User: The target is a zinc/iron-chelating domain-containing protein from Rhodospirillales.

Target sequence: MSDRDCGECTLCCKLMGVPELKKPSAKWCASCDQGKGCSIYEERPQSCRNFQCFWLMDENFPDEFRPDRIHALAAFNDVKDSCVLHVDPAKPRAMGSPEVQALTDALLKVYSKVFFLCGKESAMMQR

Starting minibinder: QKLPRFYYLRLSFDPEKGEVELERYNNGKSVVAKLTAESKRAKKLYEKLSEKYDDFKDRFFRYGSGDPFESMEEFFEKMREEIEEFKRQ

Modelled complex:
């Protein structure tokens, strides 16, 4: 597998929902030590064990695009030929940042659809 | 050169002004549905709409089929109808 690890990034513990824990999306998990990691890592729910953000999966991703640094993470979804860009609602200006725009452009070369989620804001771009 | 097709949907609440707003942009056209009311009344509407919004997000990205633009538009219309019905109470 990839040699990349999350380092100090814990943003998925905020942005991703965890049904087993009844944790809604965009709220910090109670078991997350922010910036350090999961306090129940060895006992993580299956949803967390199955999850990898695109940055973690692709070691060629620049380090500057680590999710906690751009306040957004890209991940798979079940809609065909698409992915989701989850943006931290505490940092909504990230949607317009050069880094997120560059990531969006790159994702649209691979997927016909990119969905955006940021709190109660949703968007879709289709190539 | 073709520009990407773009759809945008936002639900917002301003508790100090008692404003609940639902905004949609599609094909160059923006529509806003809005309630302004006493803070408790506005909060009640927002909490109802917020729950439906969260349910839509989870199901839309998990079980979505067919045309996603149509799905988002259909959801917007249902939410707008909820706002208009709430106004009549």
């Amino acid at each position: 597998m990839s040699d990349r690890d999350c380092g100090e990034c814990t943003l998925c513990c905020k942005l991703m929902g965890v049904p087993e824990l009844k944790k809604p999306s965009a709220k910090w998990c109670a078991s997350c030590d922010q910036g350090k990691g999961c306090s129940i890592y060895e006992e993580r729910p299956q949803s967390c064990r199955n999850f990898q953000c695109f940055w973690l999966m692709d070691e060629n991703f620049p380090d500057e695009f680590r999710p906690d640094r751009i306040h957004a993470l890209a991940a798979f979804n079940d809609v065909k030929d698409s992915c989701v860009l989850h943006v931290d609602p505490a940092k909504p200006r990230a949607m317009g940042s050069p880094e997120v725009q560059a990531l969006t452009d790159a994702l649209l070369k691979v997927y016909s659809k990119v969905f955006f989620l940021c709190g109660k804001e949703s968007a879709m771009m289709q190539r | 050169q073709k520009l990407p097709r773009f759809y945008y949907l936002r639900l917002s609440f301003d508790p100090e002004k008692g404003e609940v707003e639902l905004e949609r942009y599609n094909n160059g056209k923006s529509v806003v549905a809005k309630l302004t009311a006493e803070s408790k009344r506005a909060k009640k509407l927002y909490e109802k709409l917020s729950e439906k919004y969260d349910d839509f997000k989870d199901r839309f990205f998990r079980y979505g089929s067919g045309d996603p633009f149509e799905s988002m538009e259909e959801f917007f219309e249902k939410m707008r109808e909820e706002i208009e019905e709430f106004k009549r109470q």

Model: Every structure and outcome discussed here is a prediction, and none rests on a binding measurement.

User: What happens with Y to W at position 46, S to A at 50, D to W at 54 and K to Y at 57, all in the binder's first helix?

Model: This variant ranks far lower than the starting design, which remains the incumbent. It cannot be placed reliably, so only the old contacts offer clues. The binder's S50 hydrogen-bonds to the target's K120, and its D54 forms a salt bridge there. Alanine and tryptophan probably leave that lysine short of polar partners.

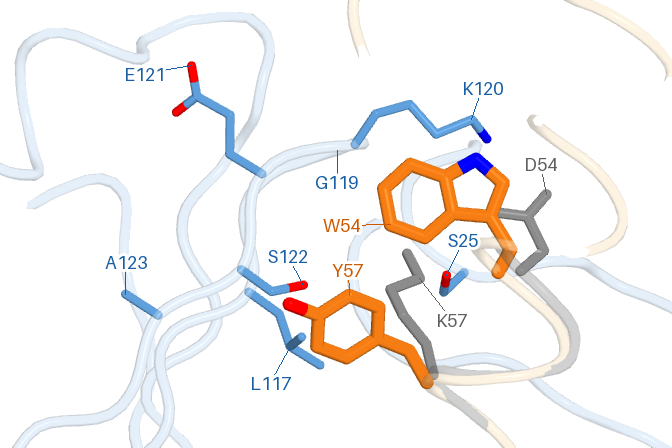
Swaps at 54 and 57, overlaid on the earlier pose near target G119 and K120, with old side chains gray, new ones orange and target residues blue. Dashes in these pictures mark polar contacts in a single prediction; the discussion ignores those that don't recur across predictions.

User: How about R to F at position 5, L to E at 11, F to L at 61 and F to I at 69?

Model: The set is predicted to be very harmful, and its pose is uncertain. In the incumbent, F61 rests against the target's V84, F115 and L117, while F69 meets the target's M124 and Q126. Smaller side chains may cover these less well, but the swaps in the binder's first strand could equally be responsible.

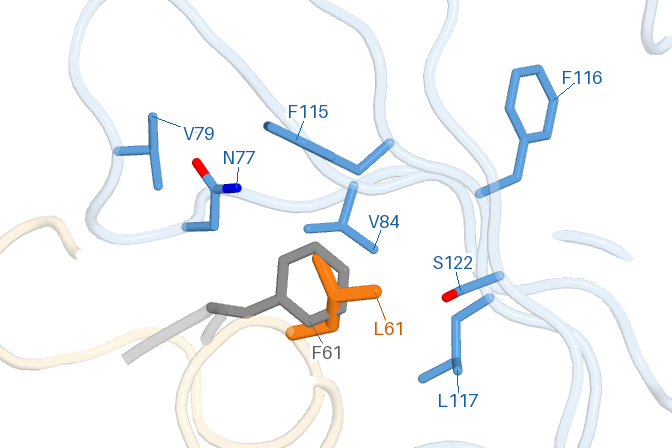
F to L at 61, beside target V84, F115 and L117.

User: And R to W at position 5, L to G at 9, K to Q at 57 and P to V at 68?

Model: It ranks lower. The binder loses its backbone hydrogen bond from position 5 to the target's Q126, though G9 keeps its own to the target's S122. Q57 still bonds to the backbone of target G119 but leaves L117, and V68 gives up proline's contacts with target K113, F115 and M124. Reduced nonpolar contact plausibly contributes.

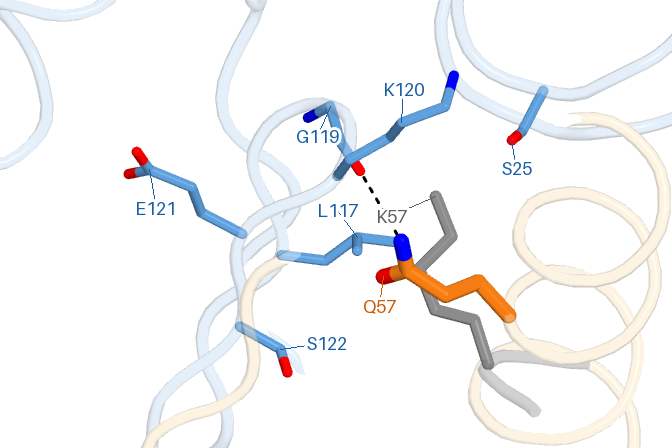
K to Q at 57, near target L117 and G119.

User: Take R to H at position 5, R to E at 10, S to I at 50 and Y to W at 53.

Model: That is expected to be a much weaker binder, with no dependable placement. Isoleucine cannot reproduce S50's hydrogen bond to the target's K120. Glutamate also replaces an arginine lying against the target's E121, where like charges might repel.

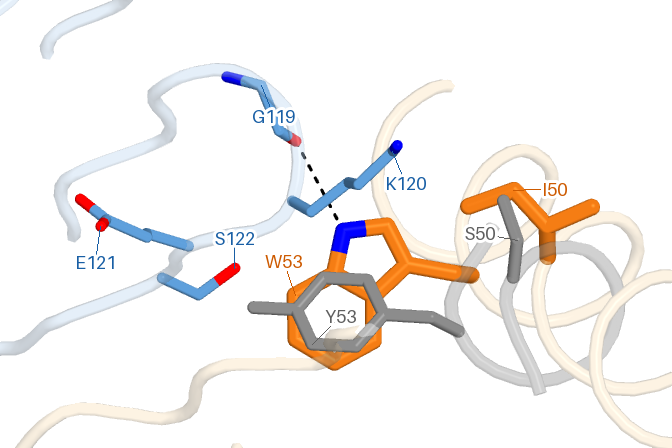
Swaps at 50 and 53, beside target G119 through S122.

User: What about R to Q at position 10, L to V at 11, F to I at 61 and R to A at 62?

Model: Again the variant ranks far lower, and no trustworthy complex emerges. The swaps remove a positive charge beside the target's E121 and a ring from its V84, F115 and L117 patch. The binder's R62 only grazes target D78, so its old contact explains little.

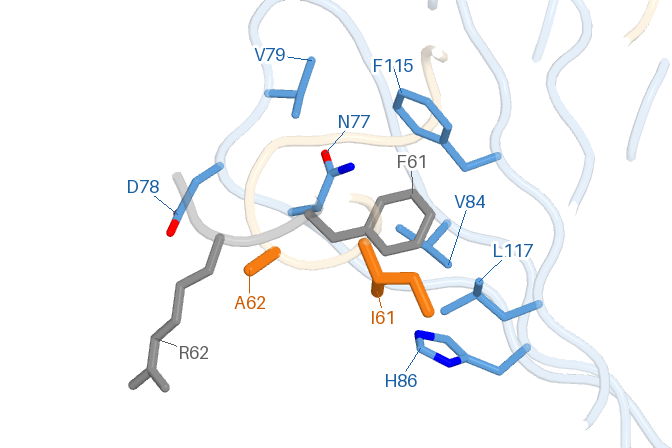
Swaps at 61 and 62, overlaid on the earlier pose near target D78, V84 and F115.

User: Suppose we use Y to H at position 7, L to F at 9, L to K at 11 and Y to S at 53.

Model: These swaps are predicted to be very harmful together, leaving the pose unresolved. The incumbent's Y53 lies along the target's K120 and hydrogen-bonds to K120 and S122. Serine is probably too short for that, and lysine at 11 may bring unwelcome charge near the target's lysine.

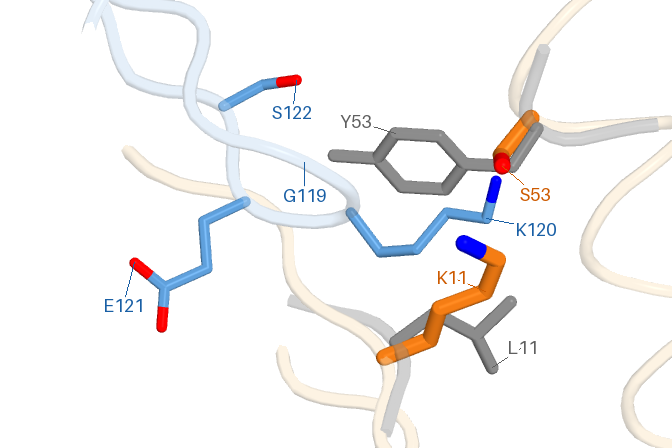
Swaps at 11 and 53, overlaid on the earlier pose near target K120 and S122.

User: How do F to W at position 6, Y to T at 8, L to Y at 11 and Y to N at 53 fare?

Model: They rank far lower, without a credible binding mode. The incumbent's F6 touches the target's A123 and M125, and its Y8 hydrogen-bonds to the target's E121. Shortening both Y8 and Y53 probably removes contacts that support the pairing of binder and target strands.

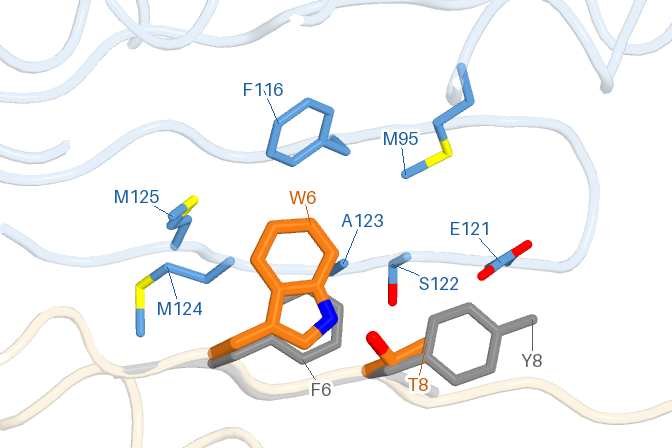
Swaps at 6 and 8, near target E121, A123 and M125.

User: Consider K to E at position 29, E to R at 51, Y to W at 53 and K to W at 57.

Model: This is expected to be a stronger binder, and it becomes the incumbent with all four swaps. W53 trades tyrosine's hydrogen bonds for one to the backbone of target G119, and lies across K120, E121 and S122. W57 loses lysine's bond to target G119 but covers L117 and S122. The binder's F60 and F61 also reach target V79 and N77, respectively. Broader rings may suit this surface, though no swap is isolated. Positions 29 and 51 make no lasting target contact.

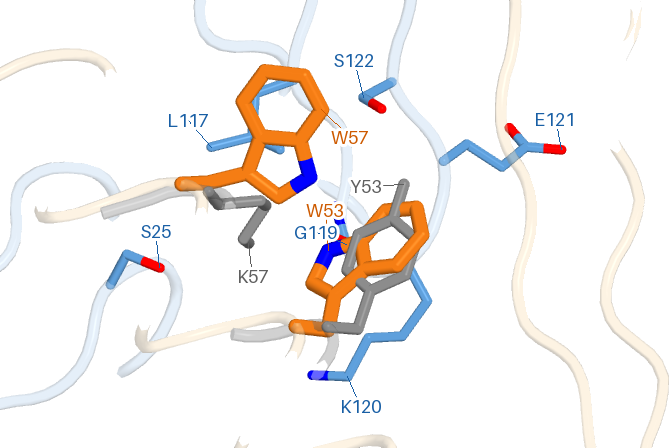
Tryptophan swaps at 53 and 57, beside target L117, K120 and S122.

User: From there, what about Y to M at position 7, L to Q at 11, W to V at 53 and R to W at 62?

Model: The variant ranks far lower, and where it sits is unclear. Valine is unlikely to span the target's G119 to S122 stretch as W53 does. The incumbent's L11 also leans on target K120 and its R62 on target P19, so several contacts are at risk.

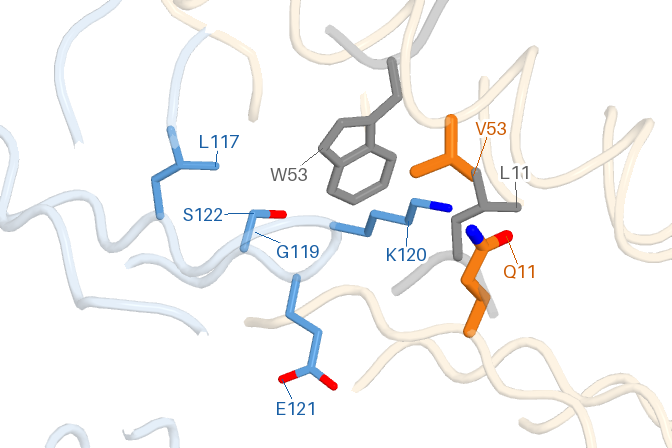
Swaps at 11 and 53, near target G119 through S122.

User: And Y to M at position 7, R to K at 10, L to V at 11 and F to Y at 60?

Model: The combination is predicted to be harmful. The pose shifts, and although M7 adds side-chain contact with the target's M124, Y60 leaves the target's V79 and F115. Its added hydroxyl may suit that nonpolar patch poorly. The hydrogen bonds from binder Y8 to target E121 and binder S50 to target K120 also disappear.

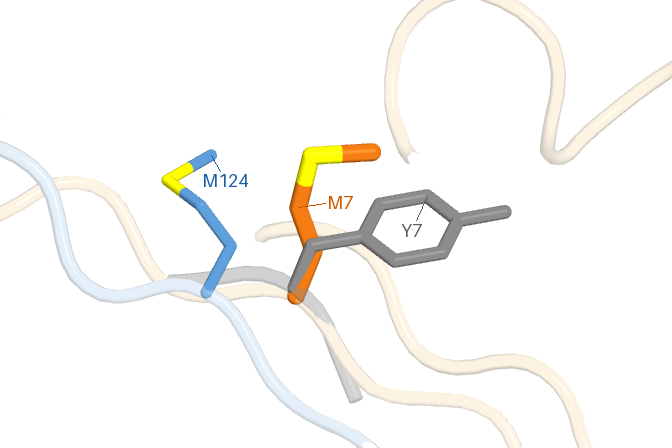
Y to M at 7, beside target M124.

User: What follows from F to I at position 6, Y to F at 7, F to K at 61 and F to S at 69?

Model: The set is predicted to be harmless, ranking about level, so the incumbent stays. I6 only brushes the target, while F7 keeps the backbone bond to target M124. K61 moves from target N77, V84 and F115 to L117, and the binder's F60 picks up N77 and V84. In the second helix, S69 hydrogen-bonds to target K113. These gains may offset the losses, so the replaced phenylalanines do not appear indispensable.

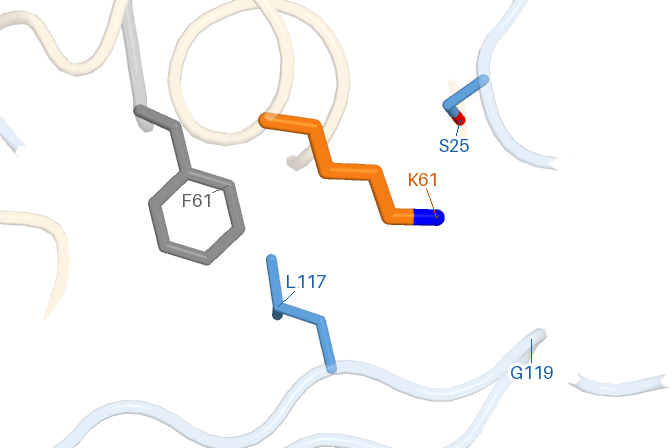
F to K at 61 near target L117, with the old binder overlaid on the new pose.

User: Take F to W at position 6, L to Q at 11, Y to T at 46 and M to W at 72.

Model: It is expected to be a weaker binder. W72 touches more of the target than methionine does, and W6 moves to the target's helix at D105 and L108. However, the strand pairing slips: binder Y7 bonds to target Q126 instead of M124, and Q11 to target S122 instead of K120. The added bulk may favor this shifted alignment.

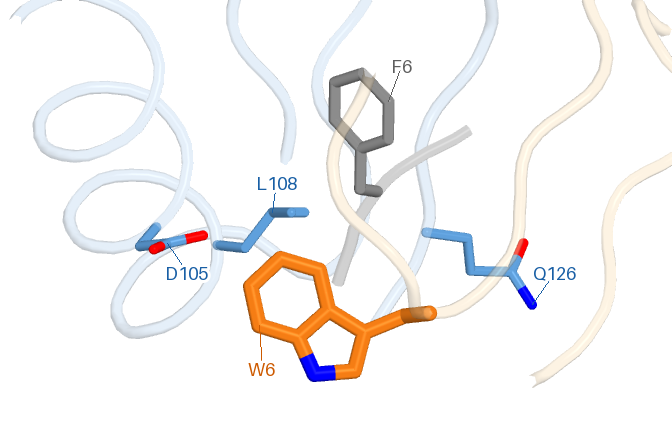
F to W at 6 near target D105 and L108, with the old binder overlaid on the new pose.

User: How about R to K at position 5, Y to G at 7, R to Y at 10 and F to W at 60?

Model: This ranks far lower, although every swapped position keeps its contacts. The hydrogen bonds from binder Y8 to target E121 and binder W53 to target G119 vanish. Flexible glycine may destabilize the strand, but the contacts do not fully explain so large a drop.

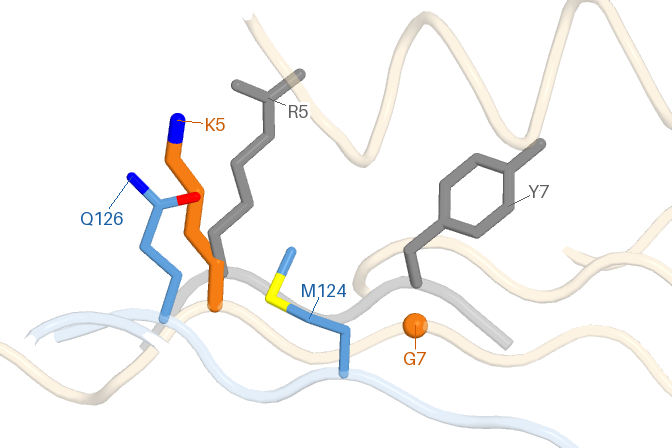
Swaps at 5 and 7, beside target M124 and Q126.

User: What about R to L at position 5, F to V at 60, Y to L at 63 and G to N at 64?

Model: They are predicted to be harmful. L5 loses the backbone bond to the target's Q126, and V60, probably too short, no longer reaches the target's V79 and F115. The binder's P68 and M72 also leave target M124. Positions 63 and 64 have only glancing contacts to lose.

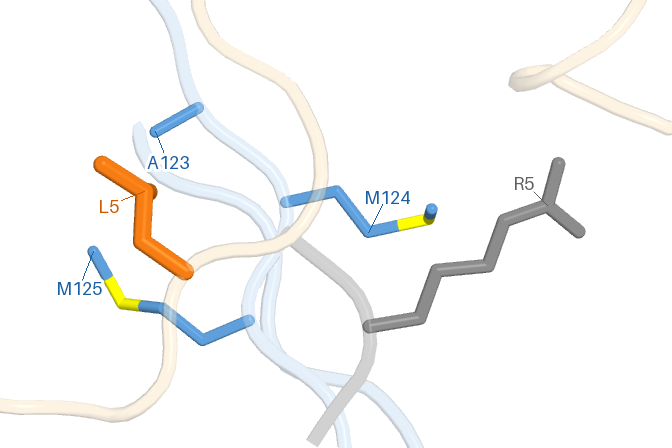
R to L at 5 near target M124 and M125, with the old binder overlaid on the new pose.

User: Suppose we use P to R at position 4, A to G at 37, W to Y at 53 and S to T at 65.

Model: The variant ranks higher and becomes the incumbent. R4 gains a backbone hydrogen bond with the target's Q126, plausibly because proline lacks the amide hydrogen that arginine supplies. Binder L3 now meets target L108 and M125. Y53 restores its hydrogen bonds to target K120 and S122, while binder W57 extends to target F115. Loop residues G37 and T65 make no lasting target contact, and the swaps' individual shares are unknown.

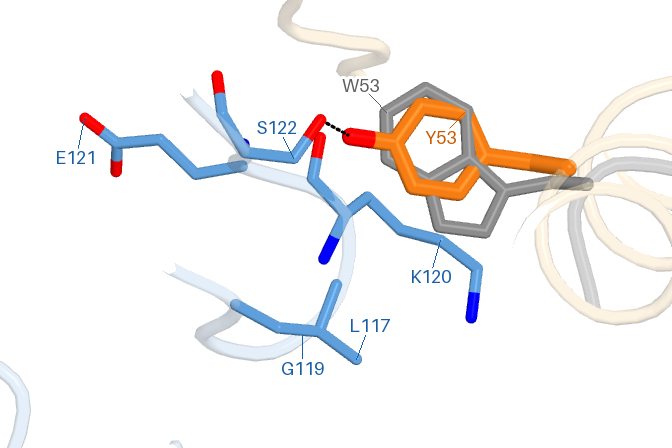
W to Y at 53, beside target K120 and S122.

User: And K to P at position 2, L to I at 9, K to E at 40 and R to K at 51?

Model: That is expected to be a weaker binder. I9 preserves the backbone bond to target S122, and positions 40 and 51 stay clear of the target. The binder's N-terminus rearranges, perhaps because of proline: R4 gains a salt bridge to target D105 but loses its bond to Q126, and displaces binder L3 from target L108 and M125.

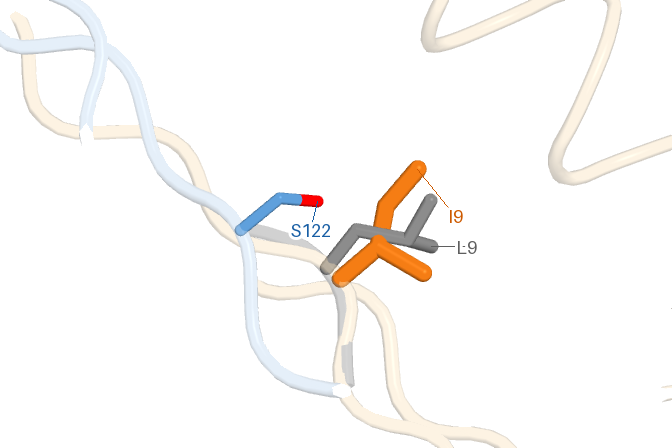
L to I at 9, beside target S122.

User: What about Q to N at position 1, L to E at 3, R to P at 4 and W to F at 57?

Model: It ranks lower. N1 loses glutamine's contacts with target D105 and L108, charged E3 leaves the nonpolar L108 and M125, and P4 drops the bond to target Q126. F57 still touches target S122, but lacks tryptophan's hydrogen bond to it and its reach to F115 and L117.

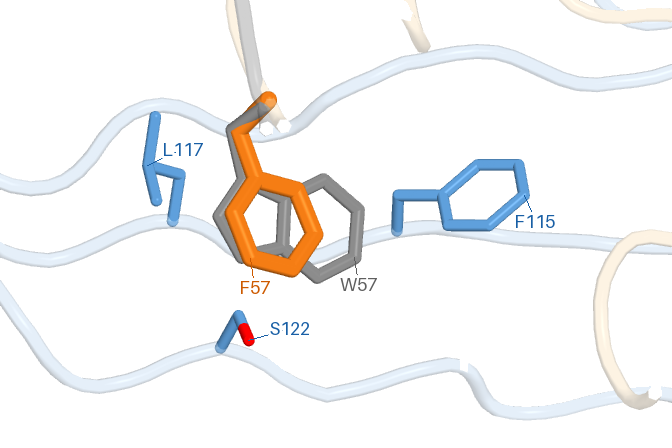
W to F at 57, near target F115, L117 and S122.

User: Which design is best overall, and what does this target want?

Model: The incumbent ranks higher than the start and has a confidently predicted interface. It carries R4, E29, G37, R51, W57 and T65, with tyrosine back at 53.

Final sequence: QKLRRFYYLRLSFDPEKGEVELERYNNGESVVAKLTGESKRAKKLYEKLSRKYDDFWDRFFRYGTGDPFESMEEFFEKMREEIEEFKRQ

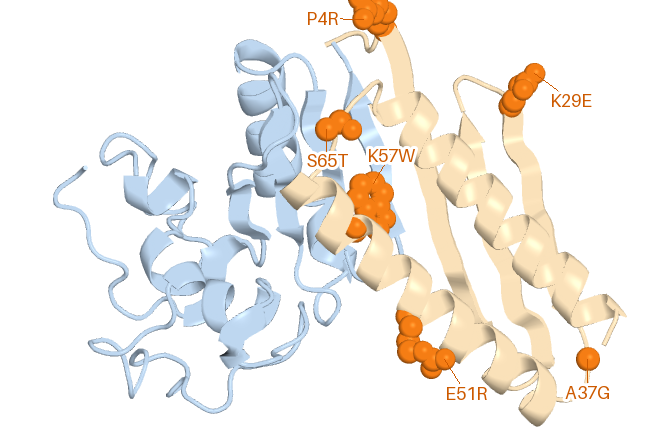
The final complex, with the target pale blue, the binder pale orange and side chains that differ from the start as orange spheres.

The predictions favor a binder strand, positions 4 to 11, paired backbone to backbone with the target's K120 through Q126. They favor a non-proline residue at 4, nonpolar L3 against target L108 and M125, and Y8 bonding to target E121.

In the binder's first helix, they favor polar S50 and acidic D54 for target K120, a large aromatic at 53, tryptophan at 57 over target F115, L117 and S122, and phenylalanine at 60 against target V79 and F115. The second helix covers target M124 with P68, F69 and M72, although 69, like 61, tolerates a polar replacement in one combination.

The predictions disfavor small side chains at 53, glycine in the pairing strand, and changes that shift its alignment. Every variant replacing the binder's R5, L9, R10, L11 or F60 ranks lower, but swaps always come in groups, so these preferences remain inferences.